# Side-chain changes in a minibinder against a TolA C-terminal domain protein

Target sequence: MTQYSGVYMRLLREEMGNLSAYLGSECSLNMHLSDKGLVERVEMQSQSKLCRVAFNAIWEIAFFPLPADKQDADKLRDVKLLVSPQ

Starting binder sequence: FKLFNERDVSRQNEILARDAERIAREEASEEEAVRRIERVIYRRLVEAFGERLLEDPEEGRDFFEFLLRFARKVIAVERAQ

Here is the predicted structure of the unmutated complex.
């Protein structure tokens, strides 16, 4: 669980790039994946510019990895992500 | 996007994913699948957002390209299976 959420956050940070303009801001998103790991839905918890950047990045990534274990995969299809640039 | 909110993006990509999967399976080549999905995206944007596309044509183009990049990834993955 936590190992895969770290992977998701790494992918997201790599796609978003330099977030120095948003230091001190936070964005919480909910992401829903298909059984193939395809992004099906993204819900922003706020309307900030940081959230819009993260929202777009998730759709640009399009596919997030799912583990082979069905129980772990099912848990990772509905994910909450917190973006907090440091 | 200034004119296209998060719900517009999510709704279009949800629908587009299903269309892209179907088109990827139906067409003989990836090139033909991409051409077909381009027409689908264009028609849908004009139908759903026509007046908003006129307000900011550059944002309209950027939104089209955003949806197309997503759809192309879906097509590529579907055809690799």
């Amino acid at each position: 669980m936590t190992q895969y959420s770290g992977v998701y956050m790494r992918l997201l940070r790599e796609e978003m790039g330099n977030l120095s303009a948003y230091l001190g801001s936070e964005c919480s998103l909910n992401m829903h994946l298909s059984d193939k790991g395809l992004v099906e839905r993204v819900e922003m918890q706020s309307q900030s510019k940081l959230c819009r950047v993260a929202f777009n990045a998730i759709w640009e990534i399009a596919f997030f990895p799912l583990p082979a274990d069905k129980q772990d995969a099912d848990k990772l299809r509905d994910v909450k992500l917190l973006v907090s640039p440091q | 996007f200034k004119l296209f909110n998060e719900r517009d993006v999510s709704r279009q990509n949800e629908i587009l994913a299903r269309d892209a999967e179907r088109i990827a399976r139906e067409e003989a080549s990836e090139e033909e699948a991409v051409r077909r999905i381009e027409r689908v995206i264009y028609r849908r944007l004009v139908e759903a957002f026509g007046e908003r596309l006129l307000e900011d044509p550059e944002e309209g183009r950027d939104f089209f390209e955003f949806l197309l990049r997503f759809a192309r990834k879906v097509i590529a993955v579907e055809r690799a299976q």

The target came from a cell envelope integrity TolA C-terminal domain-containing protein of Photobacterium leiognathi, and the binder was an 81-residue minibinder. All structures and binding effects described here were computed, and none were measured.

The target site combined a helix carrying Phe55, Trp59 and Glu60, a strand carrying Val42 and Met44, and loops carrying Lys36, Leu38, Ala62 and Phe63. The starting binder's first helix met the strand and the target's Phe55 and Trp59, while its third helix lay against the target helix and loops. Each step was made on the best design so far, called the template, and compared with it.

## Step 1: S10E and V74I

Together, S10E and V74I were computed to be favorable and were carried forward. In helix 1, Ser10 had hydrogen-bonded to the backbone of target Val42, whereas Glu10 lay against target Arg41 and Trp59. In helix 3, Ile74 kept valine's contact with target Leu38 and also reached Phe63. Binder Lys73 lost its salt bridge to target Glu60. Both longer side chains may have covered the site better, but neither was tested alone.

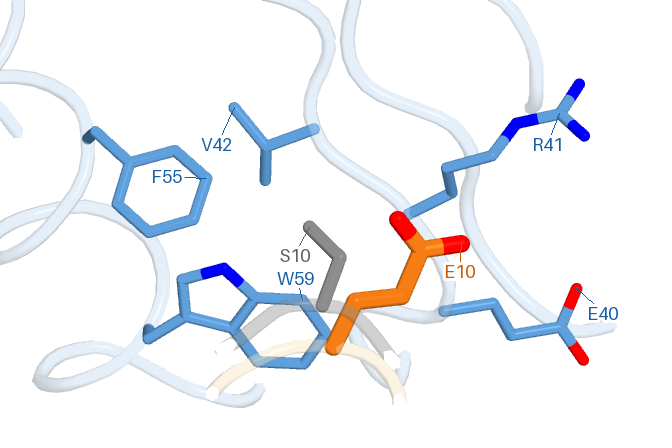
S10E beside target Glu40, Arg41, Val42, Phe55 and Trp59, with the old side chain gray, the new one orange and target residues blue. Each close-up shows one of several predicted models, with close polar atoms joined by dashes; only those that persist from model to model count as bonds in the text.

## Step 2: K73I

The K73I variant was predicted to bind far more weakly and was dropped. Lys73, in helix 3, had hydrogen-bonded to the backbone of target Glu60 and touched Ala62. With isoleucine, the binder could not be placed reliably. That side chain cannot donate a hydrogen bond, which may explain the loss.

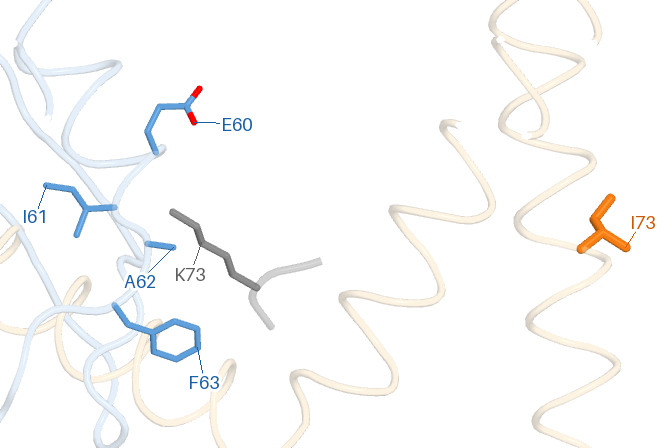
K73I overlaid on the template's pose, with target Glu60, Ile61, Ala62 and Phe63.

## Step 3: F4I

F4I was far inferior by the score, so the template stood. Phe4 sat in a binder loop without lasting target contact, yet the variant had no dependable binding mode. The contacts did not explain this result.

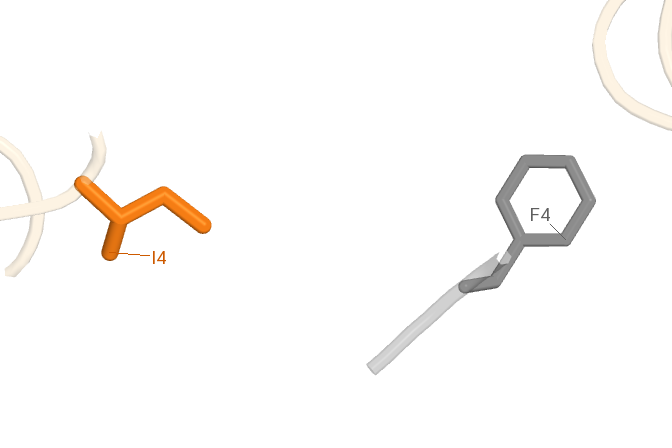
F4I overlaid on the template's pose, with no target residue near enough to draw.

## Step 4: F4W and I74R

Pairing F4W with I74R was computed to be strongly unfavorable, and neither was kept. The modelled complex became uncertain. Arginine put a charge where binder Ile74 had met the nonpolar target residues Leu38 and Phe63, a plausible mismatch. However, the binder's loop position 4 had already proved sensitive, so either change could have been responsible.

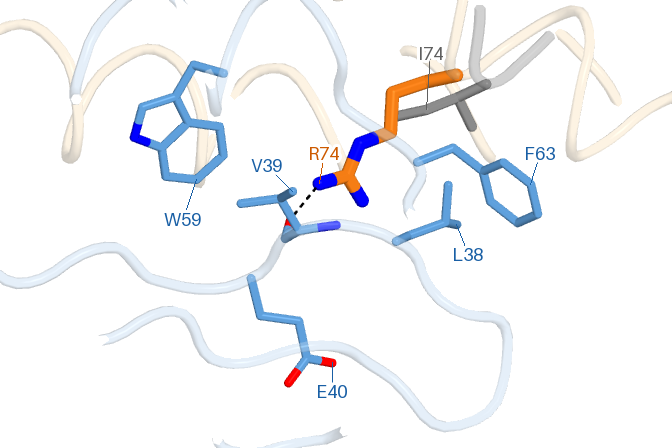
I74R with target Leu38, Val39, Glu40, Trp59 and Phe63.

## Step 5: K73E

With K73E, predicted binding was much weaker, and the template kept Lys73. No trustworthy pose emerged. Like isoleucine, glutamate could not replace lysine's hydrogen bond to the backbone of target Glu60, and it would also bring two acids together. Both replacements suggested a need for a positively charged donor here.

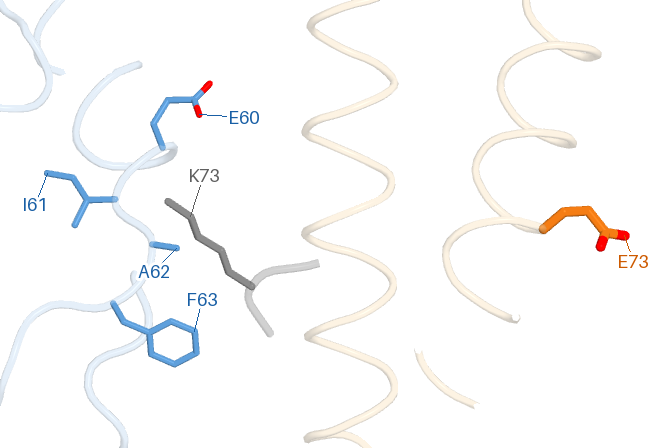
K73E overlaid on the template's pose, near target Glu60, Ile61, Ala62 and Phe63.

## Step 6: E6R and Q81L

The variant carrying E6R and Q81L was far inferior by the score and was set aside. In helix 1, Glu6 had rested on target Met44 and Phe55 and formed a salt bridge with Arg52, while the binder's terminal Gln81 only grazed target Lys36. The variant's placement was unreliable. Repulsion between binder Arg6 and target Arg52 was a possible cause, though it was not isolated.

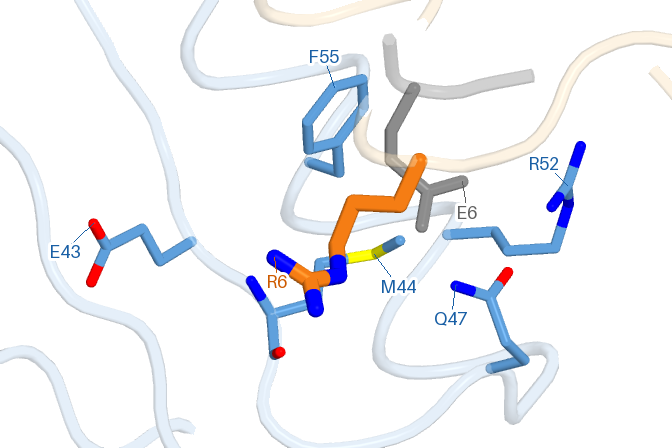
E6R among target Glu43, Met44, Gln47, Arg52 and Phe55.

## Step 7: E6Y

E6Y was computed to be unfavorable, leaving the template unchanged. Binder Tyr6 preserved the contacts with target Met44 and Phe55 and added Gln47, but gave up the salt bridge to Arg52. The ring's extra surface apparently did not repay the loss of the charge pair.

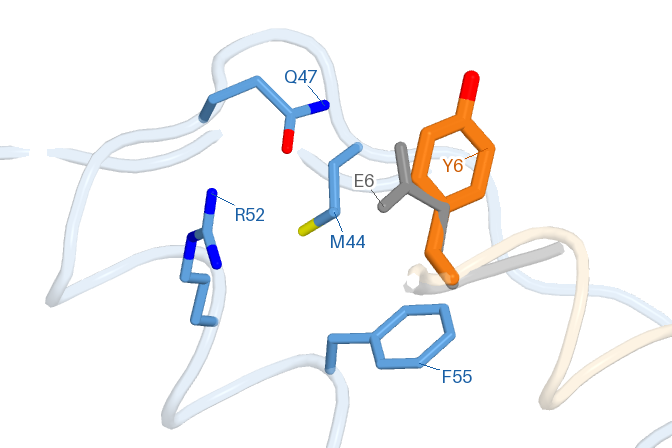
E6Y with target Met44, Gln47, Arg52 and Phe55.

## Step 8: E14Q

The E14Q variant was predicted to bind more tightly and became the template. Glu14, in helix 1, had made no persistent target contact, but Gln14 hydrogen-bonded to the backbone of target Glu40. An amide can donate a hydrogen bond where a carboxylate cannot, and removing a negative charge near that acid may also have helped. Elsewhere, binder Glu10 gained a hydrogen bond to the backbone of target Val42. Binder Lys73 recovered its salt bridge with target Glu60 and reached Phe63.

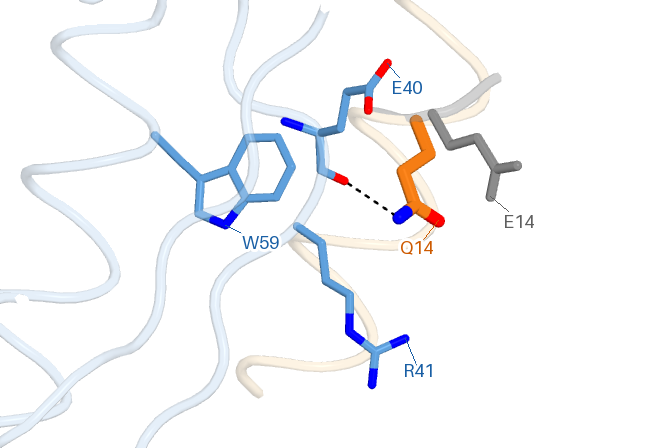
E14Q beside target Glu40, Arg41 and Trp59.

## Step 9: N13M

N13M was superior by the score and was carried forward. Both side chains reached from helix 1 to target Trp59, but flexible, nonpolar methionine probably suited the indole ring better than a polar amide did. Meanwhile, binder Phe66 picked up a contact with target Asn56, and binder Val9 lost its contact with target Trp59.

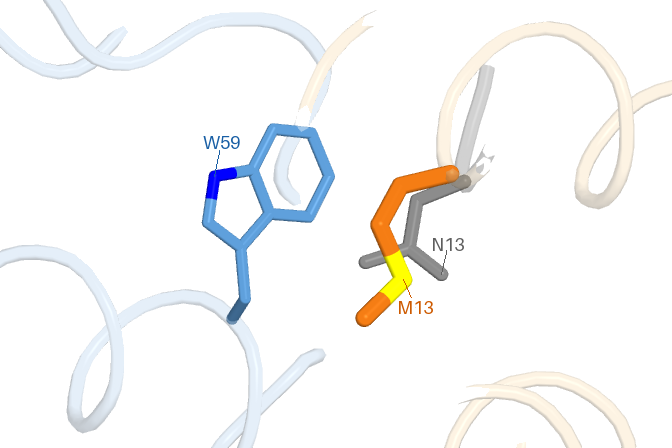
N13M next to target Trp59.

## Step 10: F70R

F70R was computed to be highly unfavorable and was discarded. Phe70, in helix 3, had nestled among target Leu38, Trp59 and Ala62. Arg70 retained Leu38 and Trp59 and hydrogen-bonded to the backbone of target Val39, while binder Glu10 lost its bond to target Val42. The new hydrogen bond seemed poor compensation for placing a charge in a hydrophobic patch.

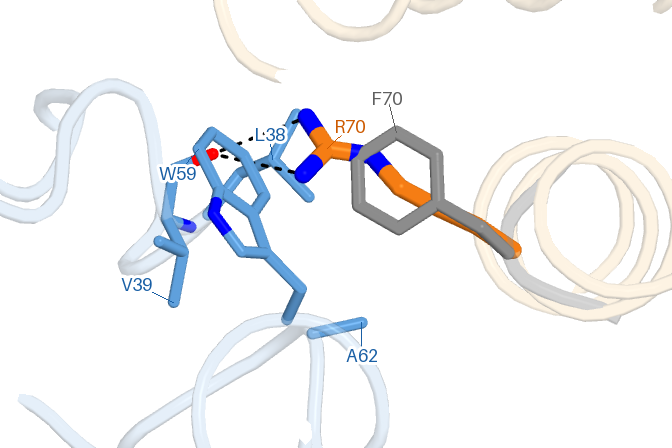
F70R among target Leu38, Val39, Trp59 and Ala62.

## Step 11: E10Q and Q14A

With E10Q and Q14A, the binder was predicted to bind more weakly, so the template stood. Binder Gln10 reproduced glutamate's contacts with target Arg41, Val42 and Trp59, whereas binder Ala14 lost the hydrogen bond to the backbone of target Glu40. That loss was the visible difference, but removing a negative charge beside target Arg41 could also have mattered.

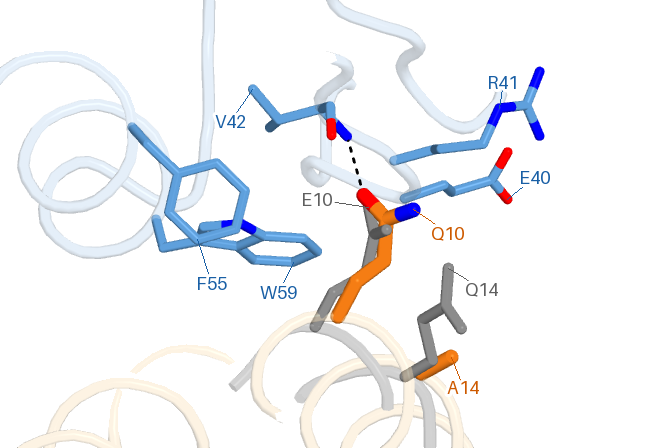
E10Q and Q14A with target Glu40, Arg41, Val42, Phe55 and Trp59.

## Step 12: A24G

A24G was roughly equivalent by the score and was not adopted. Neither alanine nor glycine at this helix 1 position engaged the target steadily, consistent with the neutral result.

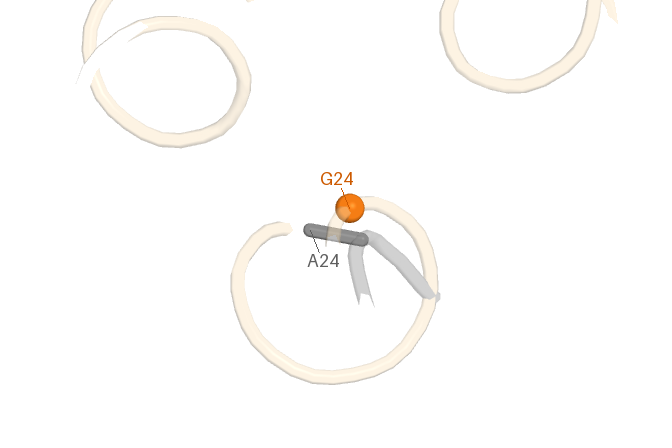
A24G, with no target residue near enough to draw.

## Step 13: F66H and E78W

Combining F66H and E78W was computed to be unfavorable, and both helix 3 changes were dropped. Binder Phe66 had covered target Asn56, Trp59 and Glu60. Histidine added hydrogen bonds to Glu60 but no longer touched Trp59. Binder Trp78 merely brushed target Lys36, where glutamate had formed a salt bridge, and binder Phe1 gained contact with target Asn56. Losing either the aromatic contact or the salt bridge could have outweighed the gains.

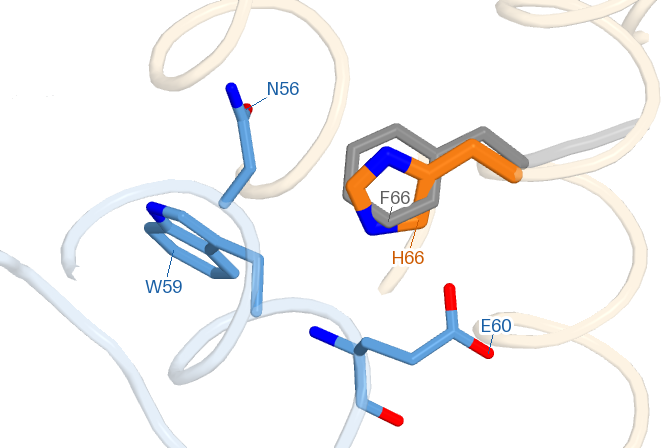
F66H beside target Asn56, Trp59 and Glu60.

## Step 14: F66L

By the score, F66L was inferior, and the template retained Phe66. Leucine still met target Trp59 and Glu60 but not Asn56. Binder Glu10 lost its contacts with target Val42 and Trp59, and binder Lys73 lost its salt bridge, although binder Val9 and Lys73 regained target Trp59 and Ala62, respectively. Taken with the histidine variant, this suggested that a large nonpolar ring fitted here best.

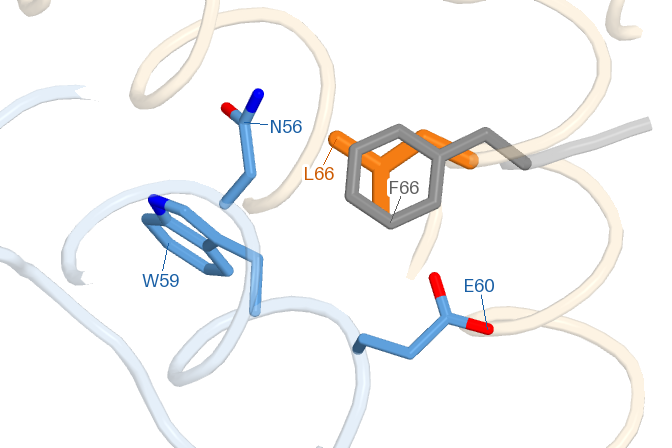
F66L beside target Asn56, Trp59 and Glu60.

## Step 15: F1L and E78Q

F1L with E78Q left predicted binding about the same, and the template stayed. The binder's loop residue Phe1 had only skimmed target Asn56, and leucine made no regular contact. Binder Gln78 traded the salt bridge with target Lys36 for a marginal touch. That bridge thus appeared dispensable, unless the two changes offset each other.

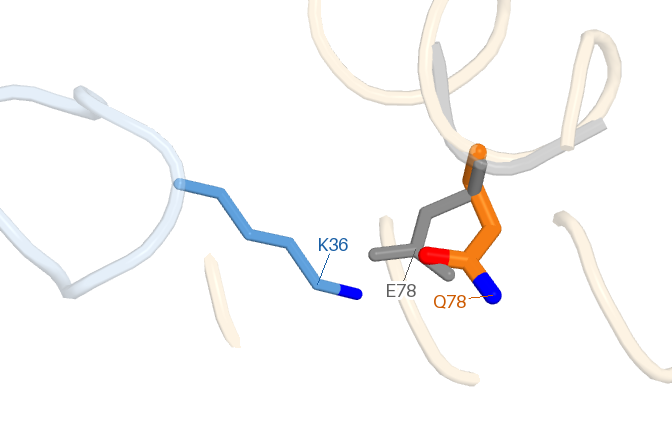
E78Q next to target Lys36.

## Step 16: E10L and I74L

The E10L and I74L variant was predicted to bind far more weakly and was not kept. Its position on the target was uncertain. Leucine could not reproduce the hydrogen bond from binder Glu10 to the backbone of target Val42. At binder position 74, its different branching may have fitted target Leu38 and Phe63 less well. The two effects could not be separated.

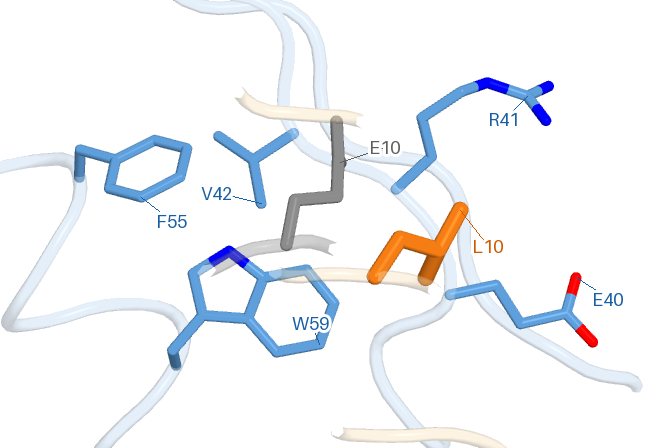
E10L with target Glu40, Arg41, Val42, Phe55 and Trp59.

## The resulting design

The best design carried S10E, N13M, E14Q and V74I. It was far superior to the starting binder by the score, and its interface was modelled with confidence.

Final binder sequence: FKLFNERDVERQMQILARDAERIAREEASEEEAVRRIERVIYRRLVEAFGERLLEDPEEGRDFFEFLLRFARKIIAVERAQ

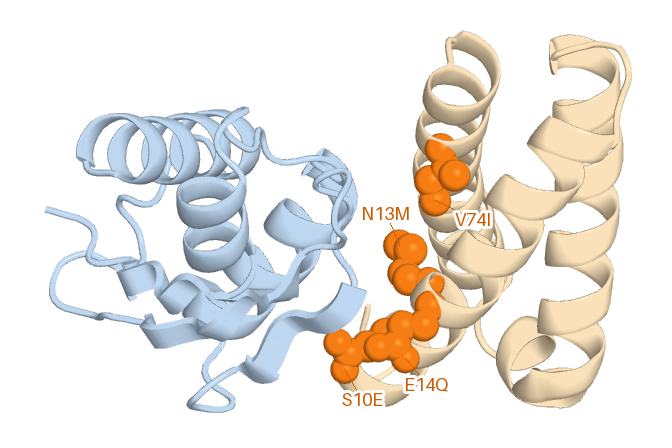
The whole final complex, with the target pale blue, the binder pale orange and side chains that differ from the start as orange spheres.

## What this target wants from a binder

The predictions favored a nonpolar center around target Trp59, Leu38 and Phe63. On the binder, this meant phenylalanines at 66 and 70 and methionine at 13, each supported by a single change. Binder Ile74 also belonged to this patch, though it was only tested alongside other changes.

Around that center, they favored polar side chains that reached the target's backbone: binder Gln14 to target Glu40, binder Lys73 to target Glu60 and, less certainly, binder Glu10 to target Val42. An acid was preferred at binder position 6, near target Arg52. Binder Val9, Arg69 and Val77 also made contacts but were never varied.

The predictions disfavored arginine in the hydrophobic patch, smaller side chains at binder position 66, and replacement of binder Lys73 or Phe4, even though the latter had no steady target contact. Binder positions 1, 24 and 78 appeared more tolerant of the mild changes tried.